The target is a phosphohistidine phosphatase from Weeksellaceae.

Target sequence: MKTIYLIRHAEAEHPENIEDFDRPLSENGHQEARKMAKHLVDSGCNIEGFFTSPAKRAATTCRYFAETFGNREVTKVVDLYEPLLTDIISTIANLKITCNSIAIFSHNNGITEFGKSIDESTPDFPTCGVGIYEINTNAWRNFQEAEGKLVNFFKPKDI

Starting minibinder: MFDSQRFVGSVAESLAESNPALARLASDPGSSDSEEVLDALAAFIRERAREAAEEQGLDPADVERRAEKQIRVLRKGPGEMLENALDALRQ

A model of the two together, with the target as the first chain:
């Protein structure tokens, strides 16, 4: 059994003279990320590996979660920035992941498309939305061919 | 499936091991030579991406798109990978 925590970055600002890659979280985005990270810990979630788009808004969101889970190490993965569905699939399949539970911090619409590819019941991801997926496999390499199920979905407005 | 991040990492390591120009850049990282080295690294990444796509039977357009994403991010800040390669050259 493998577990994926699929997480859209928290709310970001749109400053006129800042490139997309460098957009920071808004004040509300910082609060969303802290609150959701605490909520996952309080819910008994277990995240062993942390993988994020290197874009500032995603990496900052991921840092809040990694810190809240005990100052965990974070891996930046370029293909999680501006992802196609296939970029996310290939990231998970090609990383030599040795643990059984991972978090993926990325962007819409690729993140929503990826969630729906595992379980069609996946709603559209709001900022800092968290989809939790259980994949019936022993190997990350072949996860896309295995049965997967959305077991929980958290939105900042509902926690 | 093409692992663009691992690929770029291996290219950067190979280039750092064999390129004295990178060692000179490490001593003056804010110079115009930094852009020249990044341009050379980007060109090498593109060439190796085309070769890898052919070797692995991958869609060249998809491999190019992913390699260009890597290059764009590398230029925003060379990241831990490039900094480690430059540190190795300073030794």
């Amino acid at each position: 059994m493998k577990t994926i925590y699929l997480i859209r970055h928290a709310e970001a600002e749109h400053p006129e003279n800042i490139e997309d890659f460098d957009r920071p979280l808004s004040e509300n985005g910082h609060q969303e990320a802290r609150k959701m990270a605490k909520h996952l810990v309080d819910s008994g979630c277990n995240i062993e590996g942390f993988f994020t788009s290197p874009a500032k808004r995603a990496a900052t969101t991921c840092r809040y979660f990694a810190e809240t889970f005990g100052n965990r190490e974070v891996t930046k993965v370029v293909d999680l920035y501006e992802p196609l569905l296939t970029d996310i699939i290939s990231t998970i399949a090609n990383l030599k992941i040795t643990c059984n539970s991972i978090a993926i911090f990325s962007h819409n619409n690729g993140i929503t498309e990826f969630g729906k590819s595992i379980d069609e019941s996946t709603p559209d991801f709001p900022t800092c939305g968290v989809g939790i997926y259980e994949i019936n496999t022993n190997a990350w390499r072949n996860f896309q061919e295995a049965e997967g199920k959305l077991v929980n979905f958290f939105k900042p407005k509902d926690i | 499936m093409f692992d663009s991040q691992r690929f770029v990492g291996s290219v950067a390591e190979s280039l750092a091991e064999s390129n004295p120009a990178l060692a000179r850049l490490a001593s003056d990282p804010g110079s115009s030579d930094s852009e020249e080295v990044l341009d050379a690294l980007a060109a090498f990444i593109r060439e190796r991406a085309r070769e890898a796509a052919e070797e692995q039977g991958l869609d060249p357009a998809d491999v190019e798109r992913r390699a260009e994403k890597q290059i764009r991010v590398l230029r925003k800040g060379p990241g831990e990978m490039l900094e480690n390669a430059l540190d190795a050259l300073r030794q």

All structures and binding outcomes below are computed; none has been measured.

## Mutant 1: R66F

Problem: Binder R66, in helix 4, forms salt bridges with target D79 and D87 and a hydrogen bond to S90. What does R66F do?

Solution: Predicted affinity decreases, and the starting design remains the parent sequence. The mutant cannot be placed reliably on the target. The likely cost is the loss of a positive charge beside the aspartates.

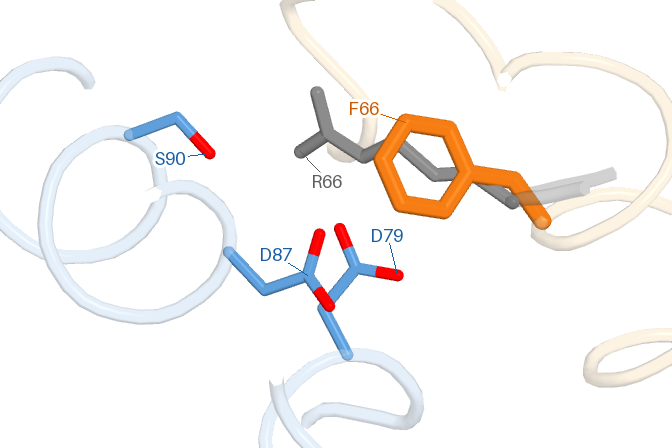
R66F with target D79, D87 and S90; in close-ups the old side chain is gray, the new one orange and the target's residues blue. Each close-up shows one of several predicted models, with close polar atoms joined by dashes; some don't hold up in repeat predictions, and the text doesn't count them.

## Mutant 2: Q5H

Problem: In binder helix 1, Q5 hydrogen-bonds to the backbone of target K76 and V78. How does Q5H fare?

Solution: Predicted binding is essentially unchanged, so the parent sequence stays. H5 only grazes target K76 and V77, which suggests that the glutamine's hydrogen bonds are dispensable.

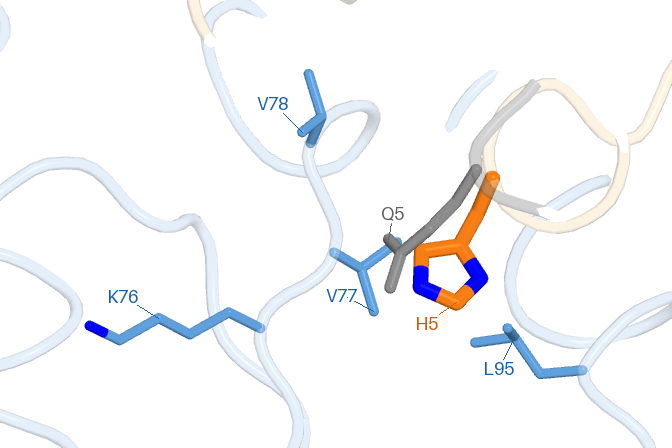
Q5H with target K76, V77, V78 and L95.

## Mutant 3: K69F

Problem: Binder K69, in helix 4, lies against target V78, pairs with D79 and D87, and hydrogen-bonds to the backbone of Y81 and E82. What follows from K69F?

Solution: The modelled interface deteriorates sharply, and the substitution is dropped. No dependable pose emerges. A phenyl ring could cover valine, but it probably cannot replace an amino group surrounded by carboxylates and backbone oxygens.

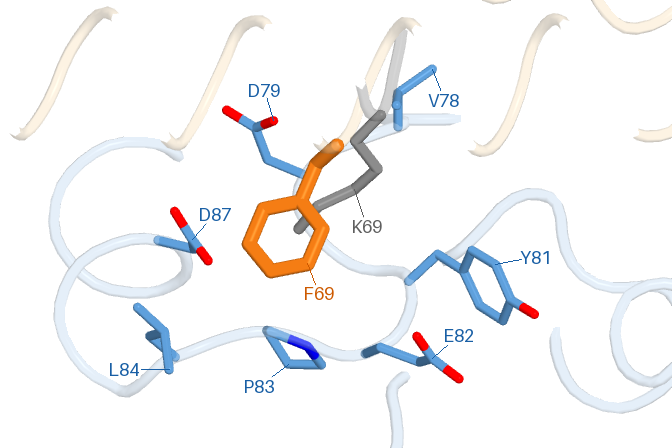
K69F with target V78, D79, Y81, E82 and D87.

## Mutant 4: R65A, R66F, K69D

Problem: Binder R65, also in helix 4, rests on target L84 and pairs with D87, while R66 and K69 each bridge D79 and D87. What happens with R65A, R66F and K69D together?

Solution: Predicted binding is far weaker, and the mutant is discarded. Its placement is uncertain. Stripping these positive charges and adding a negative one plausibly turns attraction to the acidic patch into repulsion, though each substitution's share is unknown.

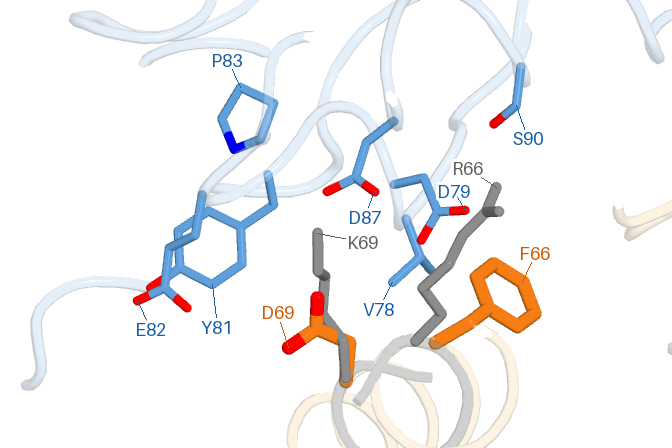
K69D and R66F, laid onto the parent's pose, with target D79, E82, D87 and S90.

## Mutant 5: Q5I, Q70F, K76F

Problem: Binder Q5 bonds to the target backbone. In helix 4, Q70 touches target V78, and binder K76 lies on target F21 and forms salt bridges with E19 and D22. How do Q5I, Q70F and K76F perform together?

Solution: The combination is inferior by the score and is set aside. The model settles on no clear pose. Hydrophobic side chains cannot keep the salt bridges or hydrogen bonds, which may explain the decline, but no single substitution can be blamed.

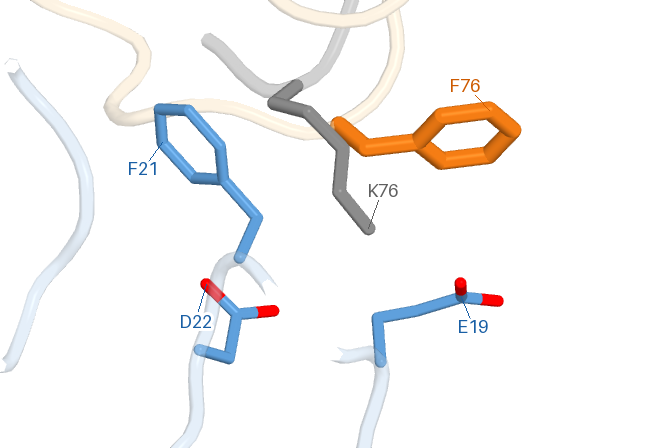
Binder K76F with target E19, F21 and D22.

## Mutant 6: Q70N, R72S, K76M

Problem: Binder R72, in helix 4, pairs with target E82. Binder Q70 contacts target V78, and binder K76 contacts E19, F21 and D22. What is the effect of Q70N, R72S and K76M?

Solution: Predicted affinity decreases, leaving the parent sequence in place. The binding geometry is unresolved. Methionine resembles lysine's hydrocarbon stem without its charge, and serine is short and neutral, so lost salt bridges are a reasonable suspect. Shortening Q70 could also contribute.

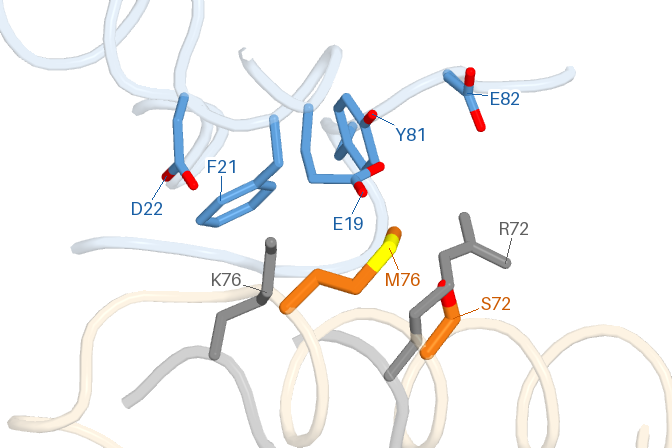
Binder K76M and R72S with target E19, F21, D22 and E82.

## Mutant 7: K69N

Problem: Binder K69 reaches both the target's aspartates, D79 and D87, and the backbone of its Y81–E82 loop. How does K69N compare?

Solution: The substitution is predicted to be severely damaging and is not kept. No trustworthy pose is found. Asparagine can donate hydrogen bonds, but it seems to lack the reach and charge this site needs.

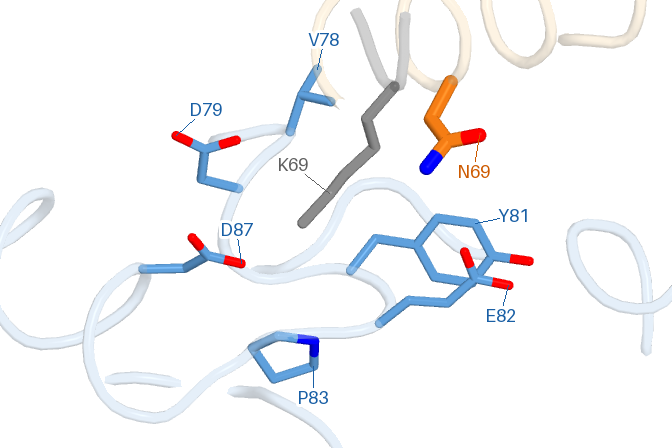
K69N, laid onto the parent's pose, with target D79, Y81, E82 and D87.

## Mutant 8: R66E

Problem: Binder R66 engages target D79, D87 and S90. What does the charge reversal R66E do?

Solution: Predicted binding is much weaker, and the parent sequence stands. The mutant has no well-defined position on the target. Glutamate gives up the salt bridges and would presumably be repelled by the aspartates too.

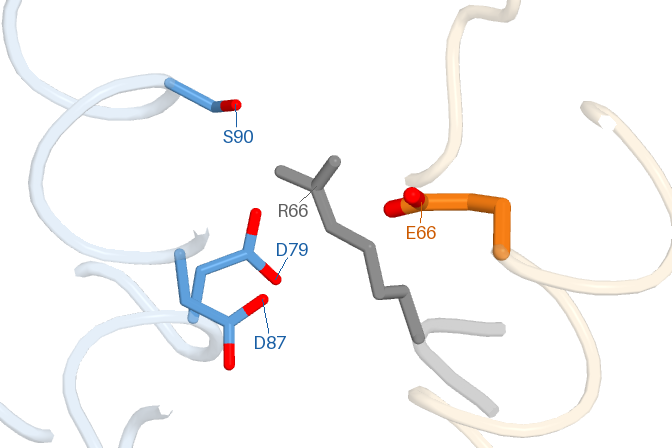
R66E with target D79, D87 and S90.

## Mutant 9: K69S

Problem: The stem of binder K69 lies along target V78, and its tip meets D79, D87 and the nearby backbone. What comes of K69S?

Solution: Predicted affinity decreases steeply, so this mutant is dropped. Its pose is unreliable. With large, medium and small neutral residues all faring poorly, the site appears to need lysine's charge on a long, flexible chain.

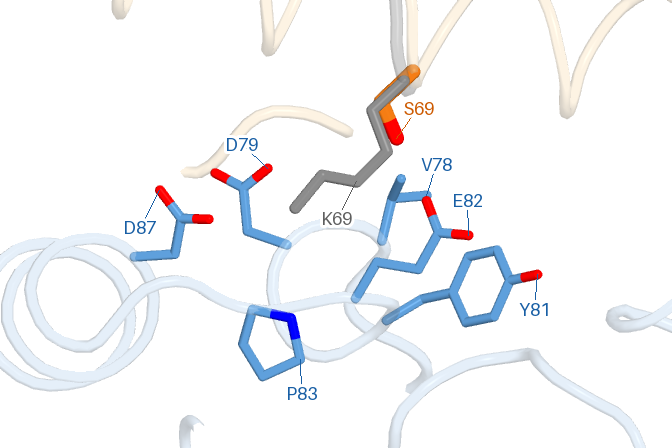
K69S, laid onto the parent's pose, with target V78, D79, Y81, E82 and D87.

## Mutant 10: R66N

Problem: Binder R66 makes salt bridges to target D79 and D87 as well as a hydrogen bond to S90. Where does R66N leave the design?

Solution: The mutant is far inferior by the score and is not carried forward. No convincing complex forms in the model. Every replacement tried here removes the positive charge, the probable common cause. The contacts do not explain why phenylalanine costs less.

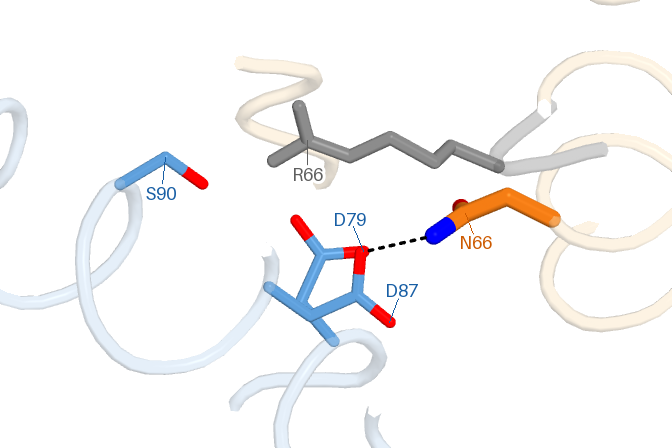
R66N with target D79, D87 and S90.

## Mutant 11: K69V, Q70L, V73F

Problem: Binder V73, in helix 4, nestles against target F21, P54 and V78. Binder K69 and Q70 also touch V78, and K69 pairs with the aspartates. What do K69V, Q70L and V73F do together?

Solution: The modelled interface deteriorates greatly, and the parent sequence is retained. The arrangement of the complex is uncertain. Losing K69 could be enough, given the earlier mutants, so this says little about leucine at 70 or phenylalanine at 73.

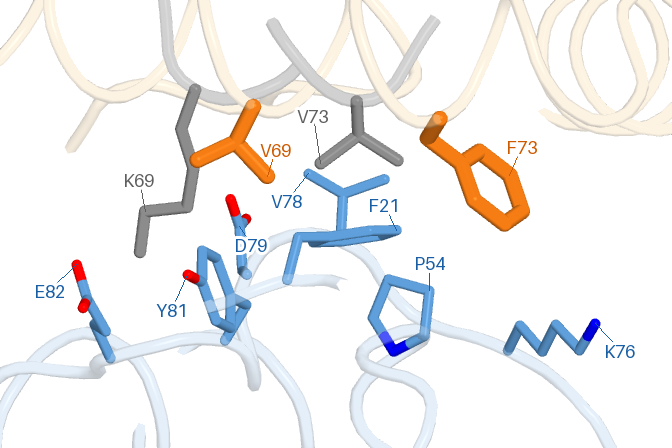
K69V and V73F with target F21, P54, V78, D79 and E82.

## Mutant 12: G9A

Problem: Binder G9, in helix 1, makes no lasting contact with the target. What is the effect of G9A?

Solution: The substitution is predicted to be tolerated, with no clear gain, and is not adopted. A9 also stays off the target. Binder R6 no longer sits near the like-charged target K96, but neither this nor alanine's greater helix preference brings an evident benefit.

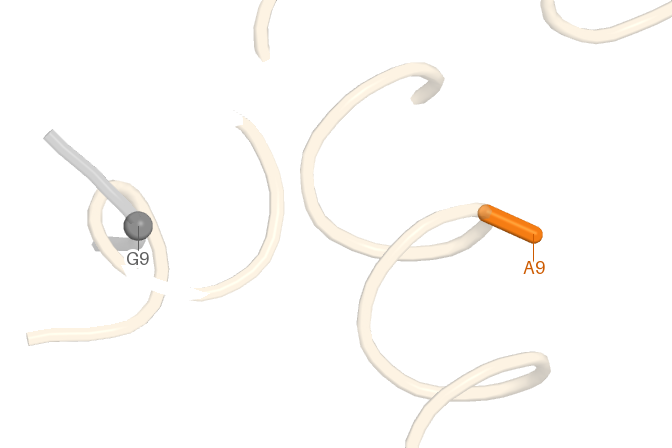
G9A, with the old binder laid onto the new pose and no target residue near enough to draw.

## Mutant 13: V73N

Problem: Binder V73 sits against the nonpolar surface of target F21, P54 and V78. How does V73N fare?

Solution: Predicted binding is far weaker, and valine stays. The mutant cannot be docked with confidence. Asparagine is similar in size, so polarity is the likely problem: its amide would shed water with little to bond to on this patch.

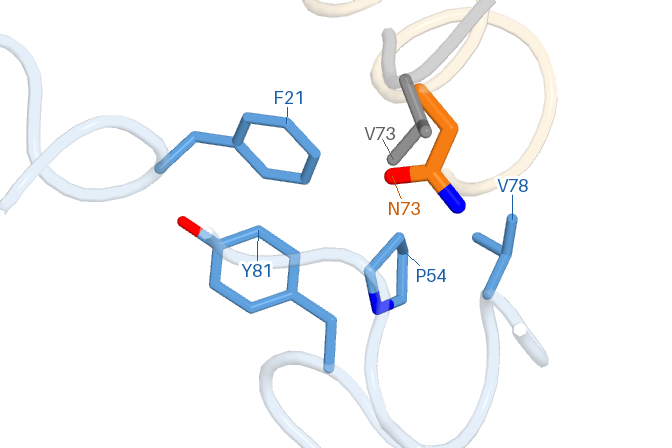
V73N, laid onto the parent's pose, with target F21, P54, V78 and Y81.

## Mutant 14: G77N

Problem: Binder G77 lies in the loop between helices 4 and 5 and has no stable target contact. What does G77N do?

Solution: Predicted affinity increases greatly, and this mutant becomes the parent sequence. N77 itself makes no steady contact, but helix 5 joins the interface: binder E80 rests against target K76 and forms a salt bridge with it, while binder M81 meets target P54. Asparagine, less flexible than glycine yet well suited to turns, may hold the loop in a shape that presents this helix.

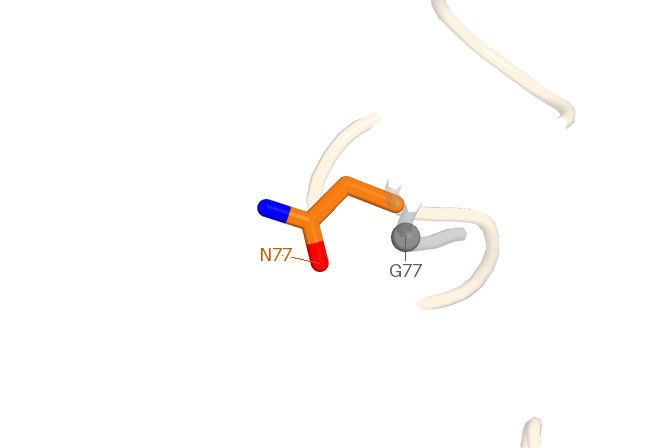
G77N, with no target residue near enough to draw.

## Mutant 15: P60R

Problem: Binder P60, early in helix 4, does not consistently touch the target. How does P60R compare with the parent sequence?

Solution: The substitution is predicted to be advantageous and joins G77N in the parent sequence. R60 gains no regular partner, so contacts do not explain the result. Extra positive charge on the helix facing the acidic patch might help at a distance.

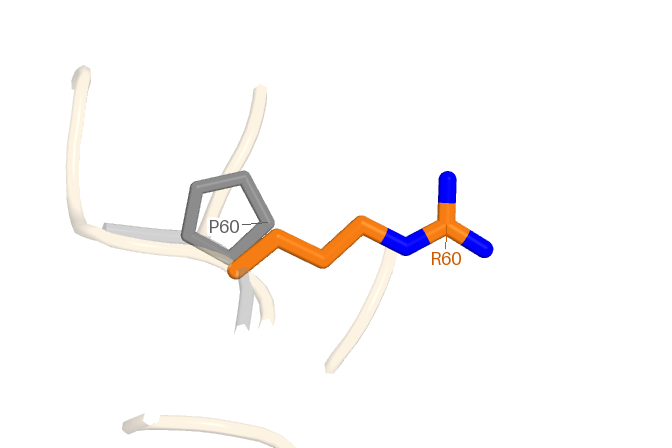
P60R, with no target residue within drawing range.

## Mutant 16: S14D, A26V, F44E

Problem: Binder S14, A26 and F44 lie in helices 1, 2 and 3, respectively, none in steady contact with the target. What follows from S14D, A26V and F44E together?

Solution: The modelled interface improves, and all three enter the parent sequence. The new residues also lack persistent target contacts. An effect on the binder's own fold is possible, but the cause is unclear and no one substitution can take the credit.

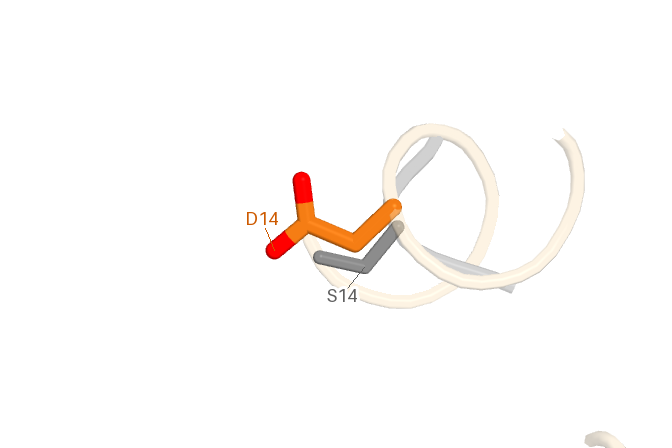
S14D, with no target residue close enough to show.

## Mutant 17: V26L

Problem: Binder V26, newly installed in helix 2, has no regular partner on the target. What does V26L change?

Solution: The mutant is about level by the score, so V26 stays. L26 makes no steady contact either, although binder M1 now touches target A93. Position 26 seems to accept either aliphatic side chain.

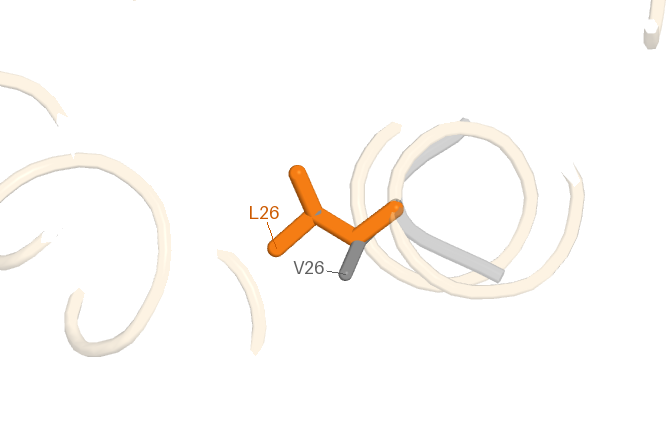
V26L, with no target residue near enough to draw.

## Mutant 18: Q5E

Problem: Binder Q5 still hydrogen-bonds to the backbone of target K76 and V78. What is the effect of Q5E?

Solution: Predicted affinity holds roughly steady, and the parent sequence is unchanged. E5 leans on target V77 and V78 and keeps a hydrogen bond to the V78 backbone. Binder N84 gains a bond to the backbone of target K76, while binder K69 loses one to that of D79. As with histidine, the exact contacts at position 5 appear to matter little.

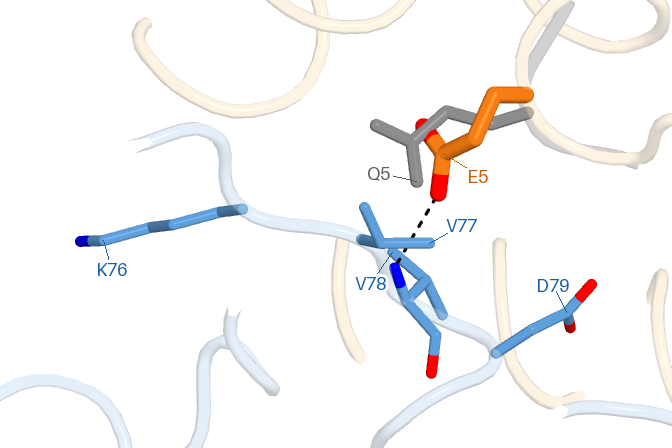
Q5E with target K76, V77, V78 and D79.

## The final design

Mutant 16 is the best overall, carrying S14D, A26V, F44E, P60R and G77N. Its predicted binding is far stronger than that of the starting design, and its interface is modelled with confidence.

Final sequence: MFDSQRFVGSVAEDLAESNPALARLVSDPGSSDSEEVLDALAAEIRERAREAAEEQGLDRADVERRAEKQIRVLRKNPGEMLENALDALRQ

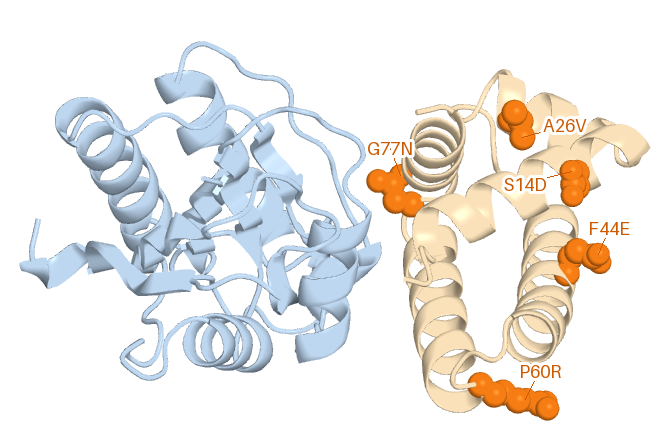
The final complex, with the target pale blue, the binder pale orange and side chains that differ from the start as orange spheres.

## What this target wants

The predictions favor a helix that presents long, positive side chains to the acidic patch at target D79 and D87. Binder R66 and K69 are central, with K69 also bonding to the target backbone. Neutral or acidic replacements are best avoided at both.

Next to them, the models favor a compact hydrophobic residue, binder V73, against target F21, P54 and V78. A polar amide here is predicted to be very damaging.

Binder R65, R72 and K76 add salt bridges to target D87, E82 and E19, respectively, and Q70 covers V78. These positions are changed only in groups, each predicted to weaken binding, so keeping them is prudent although their individual worth is unknown. The binder's N-terminus contacts target D79, S90 and N94, and position 5 tolerates histidine or glutamate.

Finally, the predictions favor keeping the substitutions that lie off the contact surface, above all asparagine at binder position 77. With it, helix 5 offers acidic E80 to target K76 and nonpolar M81 to target P54, widening the interface while preserving its charged core.